Biochemist: The target is an acyl dehydratase from Alphaproteobacteria, possibly just one domain of it. Its sequence is: MADDRLHYEEIAEGLSWETPGITVTESHILAFAGLTGDFYDLHVDDDYARSLGYPGKVAQGLLGLALADGLKNRSPVRLAAIVSLGWRWSFTGPILPGDRISATIRVNARRETRRPERGIVTLGFDLRNQRGETVQRGENDMMVHRRAG

The starting design is a 92-residue minibinder: SSDTVKMIAILFRDAMEGRAKAKLVRRGKKLLVTAKYGDGSKVLYPMKNLTAAQLKALKKLIAELKRQAAALRAAGVDIDKNVTIEESDDEN

Here is the predicted structure of the unmutated complex.
Amino acid sequence: MADDRLHYEEIAEGLSWETPGITVTESHILAFAGLTGDFYDLHVDDDYARSLGYPGKVAQGLLGLALADGLKNRSPVRLAAIVSLGWRWSFTGPILPGDRISATIRVNARRETRRPERGIVTLGFDLRNQRGETVQRGENDMMVHRRAG
Amino acid sequence: SSDTVKMIAILFRDAMEGRAKAKLVRRGKKLLVTAKYGDGSKVLYPMKNLTAAQLKALKKLIAELKRQAAALRAAGVDIDKNVTIEESDDEN
């Protein structure tokens, strides 16, 4: 029942995990469009998407990134996170309505900061669909708490 | 020491409580811990060169985990379907 969150000292390089999955729906795509204003026709018009060679509308790339971050927070590995400092991200394939996505996350690096009570971890992400295909990948620099004492 | 064992302790607590299947294999200074959860999530925790302090902390944790498993077996729980611990000092 204690705090299960890993602090900087406990977040070892080489630790990796797979998140649960989520099925991406047209409701997610439309809600993200409404939230962000991203109504580009690729994401909202099946005929337009088909004219570009897709089977139908495609989720926004940034929706995929947002879902990957959310999946991190639903995993058995929980970090004593403070704030995300930045992302480096590539969109390598489409996410279609009905796709189940999940992420493999790994601790790629750790570094100390000028603030001795904090550290930075670099998390690698590989976001895959139900066929095992990578659809997005990247890294996140996350500031985390260090152990007091 | 404590940075090595906390994730392992969490994984094995979850396994003993029936939420995961967890396996620990140590050969000398090398360690691999894996866990699988019912929702499809998984954890992989390798260490290739445990320090003496890390090994000491790990052995203390393993002894505690074995005591907990023995208590659960005595209470009639089939804990071995969820918990596997294999150790050897034979590495070199």
């Amino acid at each position: 029942m204690a705090d299960d969150r890993l602090h900087y000292e406990e977040i070892a390089e080489g630790l990796s995990w797979e998140t649960p999955g989520i099925t991406v729906t047209e409701s997610h795509i439309l809600a993200f469009a409404g939230l962000t204003g991203d109504f580009y026709d690729l994401h909202v018009d099946d005929d337009y998407a088909r004219s570009l060679g897709y089977p139908g509308k495609v989720a926004q790339g940034l929706l995929g990134l947002a879902l990957a971050d959310g999946l991190k927070n639903r995993s058995p590995v929980r970090l004593a996170a403070i704030v995300s400092l930045g992302w480096r991200w590539s969109f390598t394939g489409p996410i279609l309505p009905g796709d189940r996505i999940s992420a493999t996350i790994r601790v790629n690096a750790r570094r100390e900061t000028r603030r001795p009570e904090r550290g930075i971890v670099t998390l690698g992400f590989d976001l895959r669909n139900q066929r095992g295909e990578t659809v997005q990948r990247g890294e996140n620099d996350m500031m985390v708490h260090r152990r007091a004492g | 020491s404590s940075d090595t064992v906390k994730m392992i302790a969490i994984l094995f607590r979850d396994a003993m409580e029936g939420r995961a299947k967890a396996k620990l294999v140590r050969r000398g200074k090398k360690l691999l811990v894996t866990a699988k959860y019912g929702d499809g999530s998984k954890v992989l925790y390798p260490m290739k060169n445990l320090t003496a302090a890390q090994l000491k902390a790990l052995k203390k944790l393993i002894a505690e985990l074995k005591r907990q498993a023995a208590a659960l077996r005595a209470a009639g729980v089939d804990i071995d379907k969820n918990v596997t611990i294999e150790e050897s000092d034979d590495e070199n």

Where does it sit?

Structural biologist: Its third strand pairs with the target strand running from L15 to E18, while its first helix lies against the target's N-terminal loop, around D4 and L6. Target P76 and V77 offer nonpolar surface nearby. All the structures and binding effects here are computed estimates that experiments would have to confirm.

Biochemist: Each trial is compared with the best design so far, the parent sequence. Do D39I and Y45M undermine what the start does well?

Structural biologist: Yes, predicted binding is far worse. In the parent sequence, binder D39 rests on target P20, and binder Y45 on target A12 and L15. The edits remove a charge and an aromatic ring, but the variant cannot be placed reliably, so its contacts are unknown.

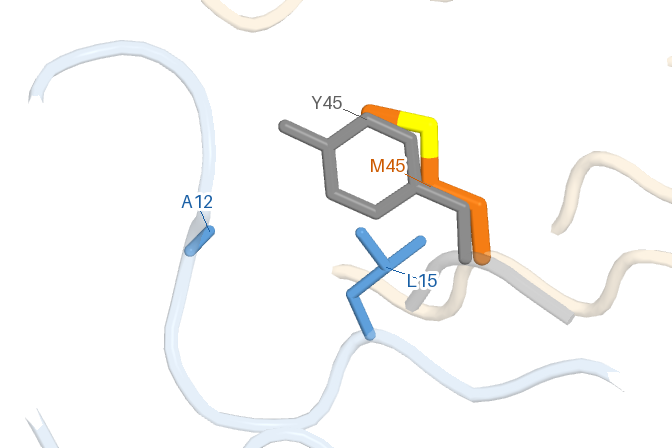
Y45M is shown near target A12 and L15, with the old side chain gray, the new one orange and target residues blue. These views use one predicted model apiece and draw its polar contacts as dashes; the text counts only contacts that most of the models share.

Biochemist: How would you rate S41L with P46Q: helpful, harmful or neutral?

Structural biologist: Very harmful in the prediction, with no dependable binding arrangement. Binder S41 fits against target T19, P20 and P76, and binder P46 against target G14. Leucine may be too bulky for the serine's place, though either edit could be responsible.

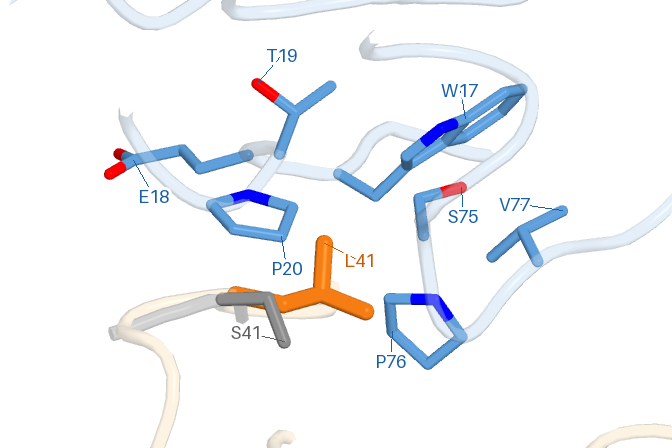
S41L is overlaid on the earlier pose near target T19, P20 and P76.

Biochemist: How do M7I and Y45W change affinity?

Structural biologist: They leave predicted affinity about the same, so neither is kept. In the first helix, isoleucine retains methionine's contact with target L6 but loses target V77. Tryptophan covers target A12 and L15 and adds G14, which binder P46 stops touching. The gains and losses may offset each other.

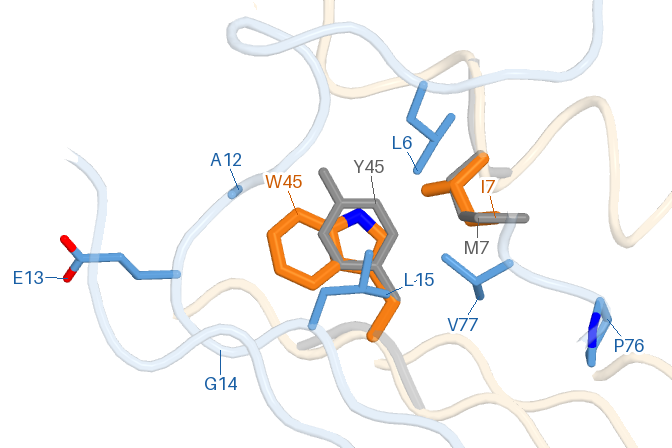
M7I and Y45W are shown with target L6, A12, G14, L15 and V77.

Biochemist: Do L44R and Y45L favour or disfavour binding?

Structural biologist: They are predicted to favour it, and both enter the parent sequence. Binder position 44 keeps its backbone hydrogen bond to target S16, which needs no particular side chain. Binder L45 makes a nonpolar contact with target L15 but gives up A12. These contacts don't readily explain the gain.

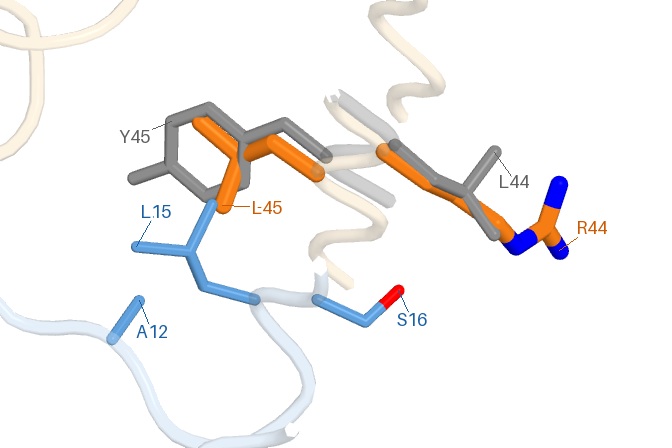
L44R and Y45L are shown beside target A12, L15 and S16.

Biochemist: Is there any reason to worry about K6H with S41H?

Structural biologist: Yes, binding is predicted to worsen greatly, and no clear pose emerges. Binder K6 hydrogen-bonds to the backbone of target D3 and R5 and lies against target D4, L6 and E10. Histidine may lack the reach for that, while at binder position 41 it may crowd target T19 and P76.

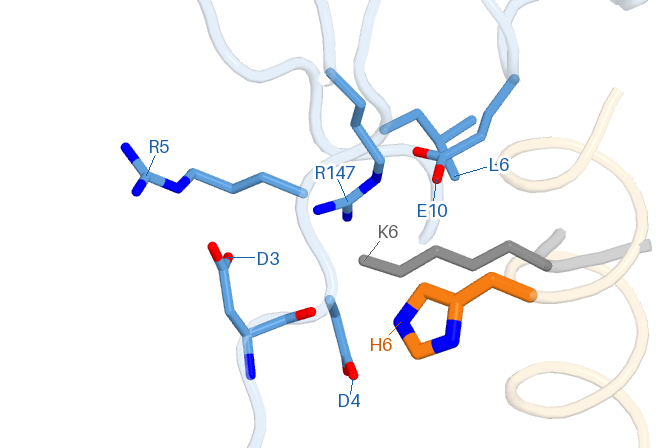
K6H is overlaid on the earlier pose among target D3, D4, R5, L6 and E10.

Biochemist: Do D3A, I10V and K42L weaken the interaction?

Structural biologist: Yes, the modelled interaction is far weaker, and its geometry is uncertain. In the parent sequence, binder D3 touches target E10, binder I10 touches target D4, and binder K42 forms a salt bridge and a backbone hydrogen bond with target E18. Alanine removes a like charge near target E10, but lost packing or the lost bridge may outweigh that.

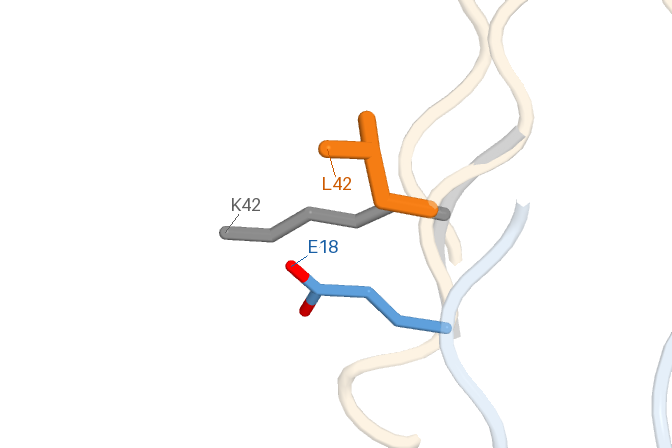
K42L is shown next to target E18.

Biochemist: Do S41N and K42R undermine the parent sequence's hold on the target?

Structural biologist: Yes, severely, according to the prediction. Arginine preserves the positive charge that pairs with target E18, so the larger asparagine beside target T19 and P76 is a plausible cause. Without a trustworthy pose or separate edits, that remains an inference.

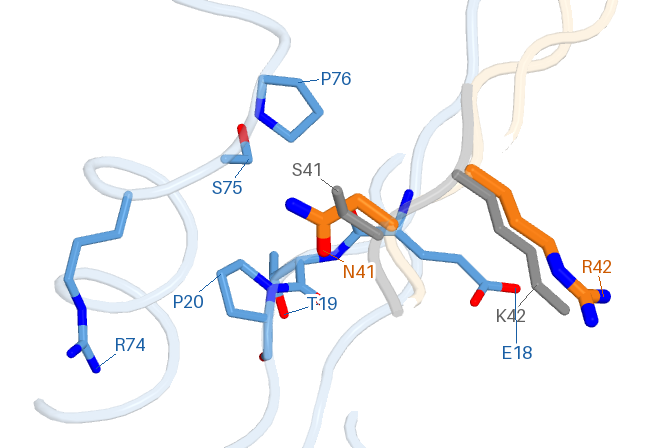
S41N and K42R are shown with target E18, T19, P20 and P76.

Biochemist: Rate M7Y, I10T and R13V together: do they help, hurt or neither?

Structural biologist: They hurt predicted binding badly, and the binder has no settled position. All three sit in the first helix, where binder M7 nestles among target L6, L15 and V77, and binder I10 and R13 meet target D4. Tyrosine may fit that nonpolar patch poorly, and valine cannot replace arginine's salt bridge.

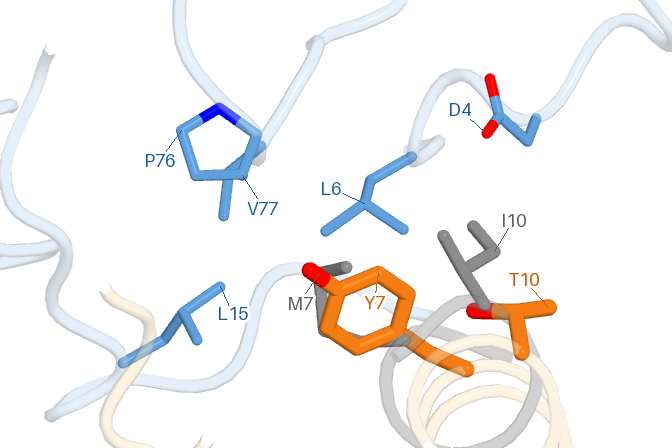
M7Y and I10T are shown with target D4, L6, L15 and V77.

Biochemist: What do Y37T, D39G and S41Q do to affinity?

Structural biologist: They are expected to lower it sharply. Binder T37 still touches target P76, but G39 lets go of target P20. Binder Q41 extends to target E18, while binder K42 loses its salt bridge there and gains a backbone hydrogen bond. Binder K6 also loses target L6. Glutamine may be intruding on the charge pair.

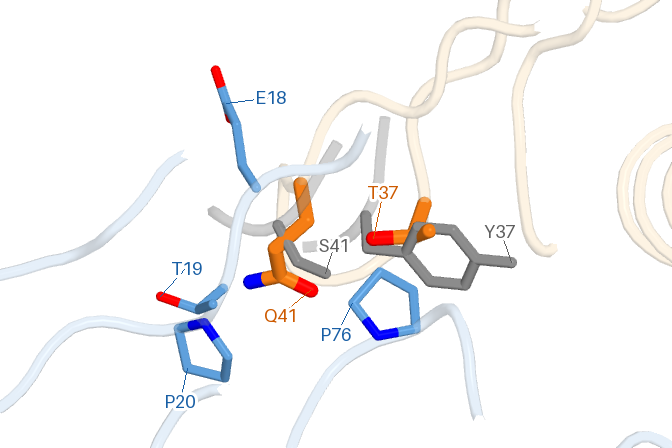
S41Q and Y37T are shown near target E18, T19, P20 and P76.

Biochemist: Would S1Y, I10M and R44E favour binding or disfavour it?

Structural biologist: They strongly disfavour it in the model. Binder position 1 still makes no lasting contact, M10 keeps target D4, and binder E44 keeps the backbone bond to target S16. Binder K6 slips off target L6, which hardly explains so large a drop. Replacing a positive charge with a negative one may suit this acidic site poorly.

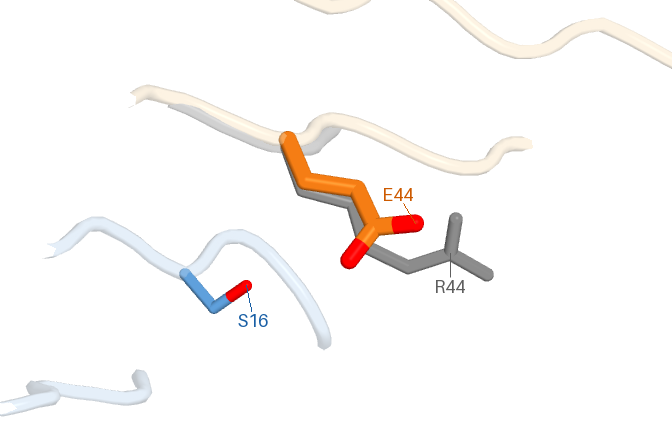
R44E is shown opposite target S16.

Biochemist: Should M7F with K42V concern me?

Structural biologist: Yes, computed binding is much worse, with no reliable placement. A rigid ring replaces the flexible methionine among target L6, L15 and V77, and valine cannot form lysine's salt bridge with target E18. Either could account for it.

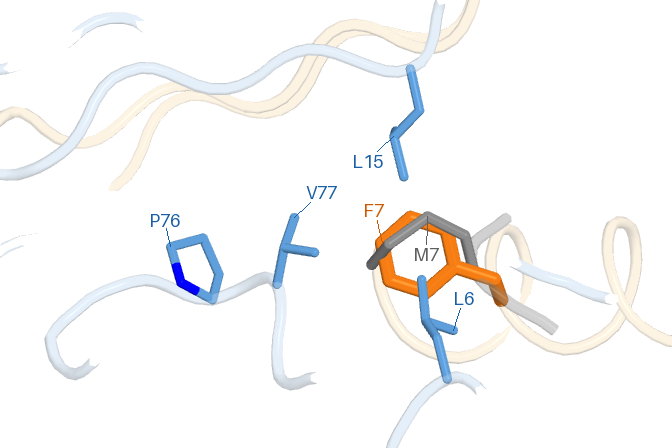
M7F is shown among target L6, L15, P76 and V77.

Biochemist: Is the interaction any weaker with R13K and G40R?

Structural biologist: Yes, it is predicted to be far weaker, and the pose is unresolved. Lysine keeps the charge of binder R13 but may bridge to target D4 less well. Binder G40 only grazes target T19, and arginine there might crowd the target or strain the binder's backbone.

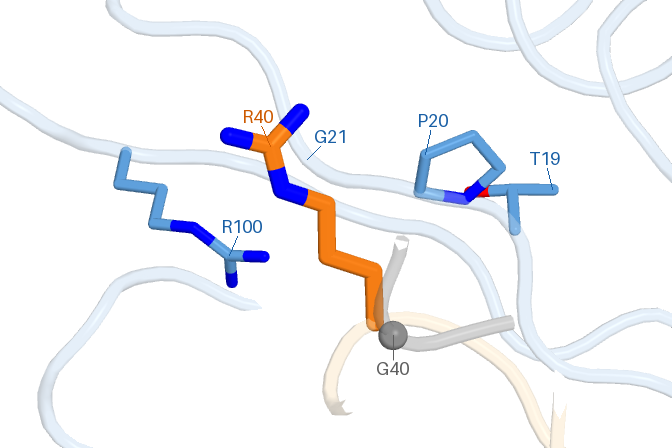
G40R is overlaid on the earlier pose near target T19, P20, G21 and R100.

Biochemist: Do S2N and R44L undermine what the parent sequence already does?

Structural biologist: No, they are predicted to build on it, and both are carried forward. Binder S2, in the N-terminal loop, has no stable contact, whereas asparagine touches target A12 and hydrogen-bonds to target R110 and the backbone of target E13. Binder D3 gains a backbone bond to target E9. The restored L44 keeps its bond to target S16, though binder K42 loses its salt bridge. Anchoring the loop probably supplies the gain.

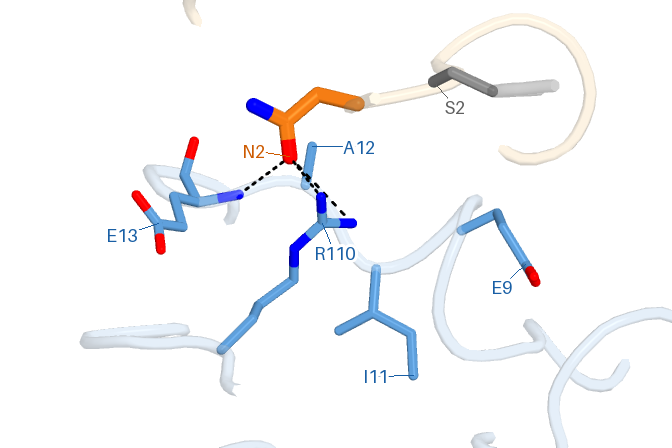
S2N is shown near target E9, A12, E13 and R110, with the old binder overlaid on the new pose.

Biochemist: Helpful, harmful or neutral: N2V, V5T and P46K?

Structural biologist: Helpful for predicted binding, so all three join the parent sequence. Binder V2 trades asparagine's hydrogen bonds for packing against target E10, A12 and R110, while binder D3 stops packing against E10. Binder position 5 has no steady contact either way. Binder K46 forms a backbone hydrogen bond with target G14, which proline only touches. Proline has no backbone NH, so replacing it may extend the strand pairing, though no edit is isolated here.

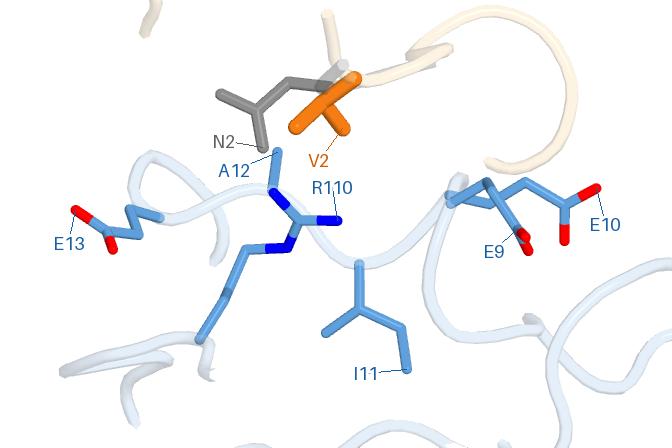
N2V is shown with target E10, A12 and R110.

Biochemist: How does affinity respond to K6D and L44S?

Structural biologist: Predicted affinity falls steeply. Binder D6 loses lysine's hydrogen bond to target D3 and its contacts with target D4 and L6. It also puts a negative charge beside target E10, which binder V2 no longer touches. Binder S44 keeps the backbone bond to target S16, so K6D looks the likelier cause.

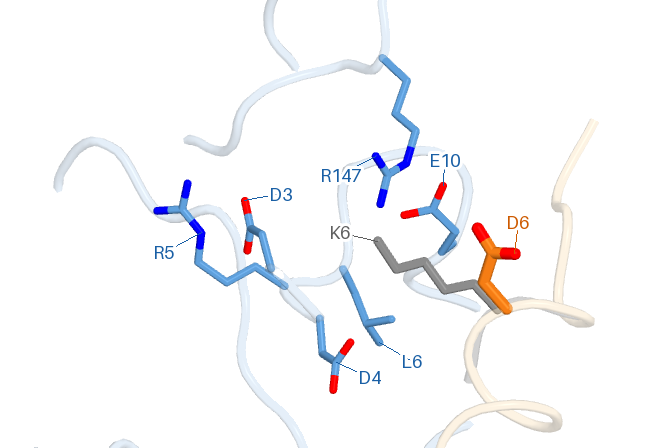
K6D is shown among target D3, D4, L6, E10 and R147.

Biochemist: Tell me whether M7F, V43H and K46Q favour or disfavour binding.

Structural biologist: They are computed to disfavour it heavily, leaving no credible pose. Binder M7 and V43 both touch target V77, with V43 also against target P76, and rings may fit badly there. Glutamine could in principle keep the backbone bond to target G14.

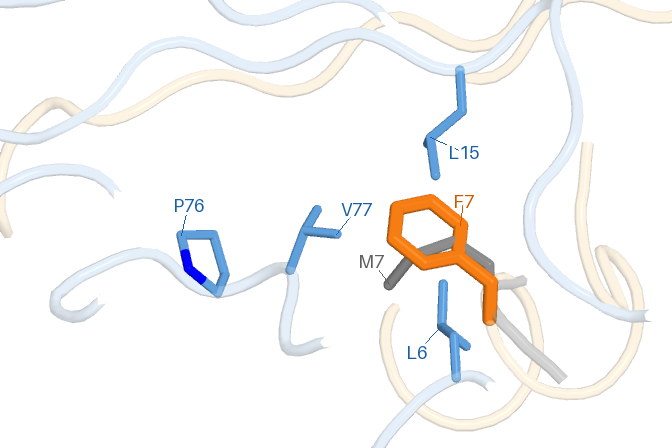
M7F is overlaid on the earlier pose beside target L6, L15, P76 and V77.

Biochemist: Need I worry about V2Q, V43R and M47H?

Structural biologist: Yes, expected binding is far worse, and the new contacts cannot be assigned. Binder V2 lies against target E10, A12 and R110, while binder M47 merely brushes target A12 and G14. I suspect V43R most, since it puts a long, charged side chain where valine meets nonpolar target P76 and V77.

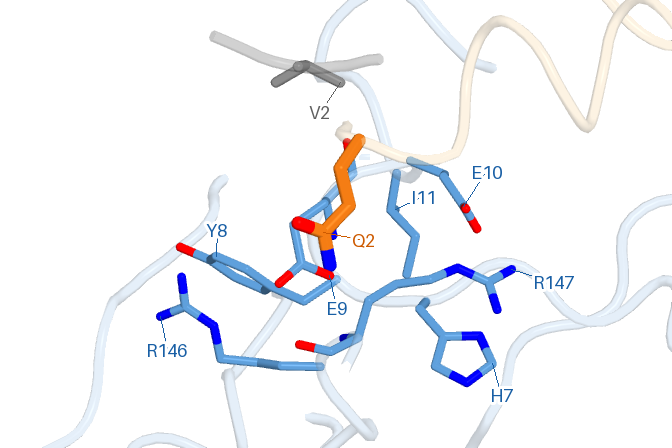
V2Q is overlaid on the earlier pose near target E9, E10, I11 and R147.

Biochemist: Which design ranks best overall?

Structural biologist: The one differing from the start by S2V, V5T, Y45L and P46K. Its predicted binding is far better than the start's, and its interface is modelled with confidence: SVDTTKMIAILFRDAMEGRAKAKLVRRGKKLLVTAKYGDGSKVLLKMKNLTAAQLKALKKLIAELKRQAAALRAAGVDIDKNVTIEESDDEN

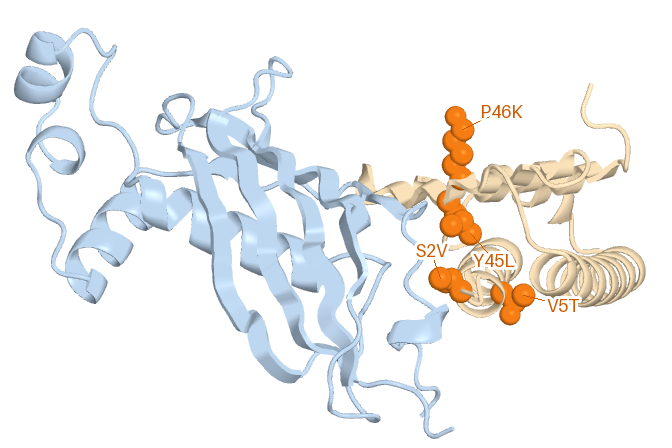
The final complex shows the target in pale blue and the binder in pale orange, with side chains that differ from the start as orange spheres.

Biochemist: So what does this target want from a binder?

Structural biologist: The predictions favour a strand whose backbone at positions 42, 44 and 46 pairs with target E18, S16 and G14. They favour aliphatic side chains at binder positions 7, 43 and 45 over target L6, L15, P76 and V77, though 45 also accepts aromatics. Binder K6, I10 and R13 meet the acidic N-terminal loop, with the long, positive side chains supplying the polar contacts. Valine or asparagine at binder position 2 adds a hold near target A12 and R110.

The predictions argue against anything larger than serine at binder position 41, rings at 7, bulky polar residues at 43, acids at 6 or 44, and replacing D39 or K42. Those edits all come paired with others, so each warning is an inference.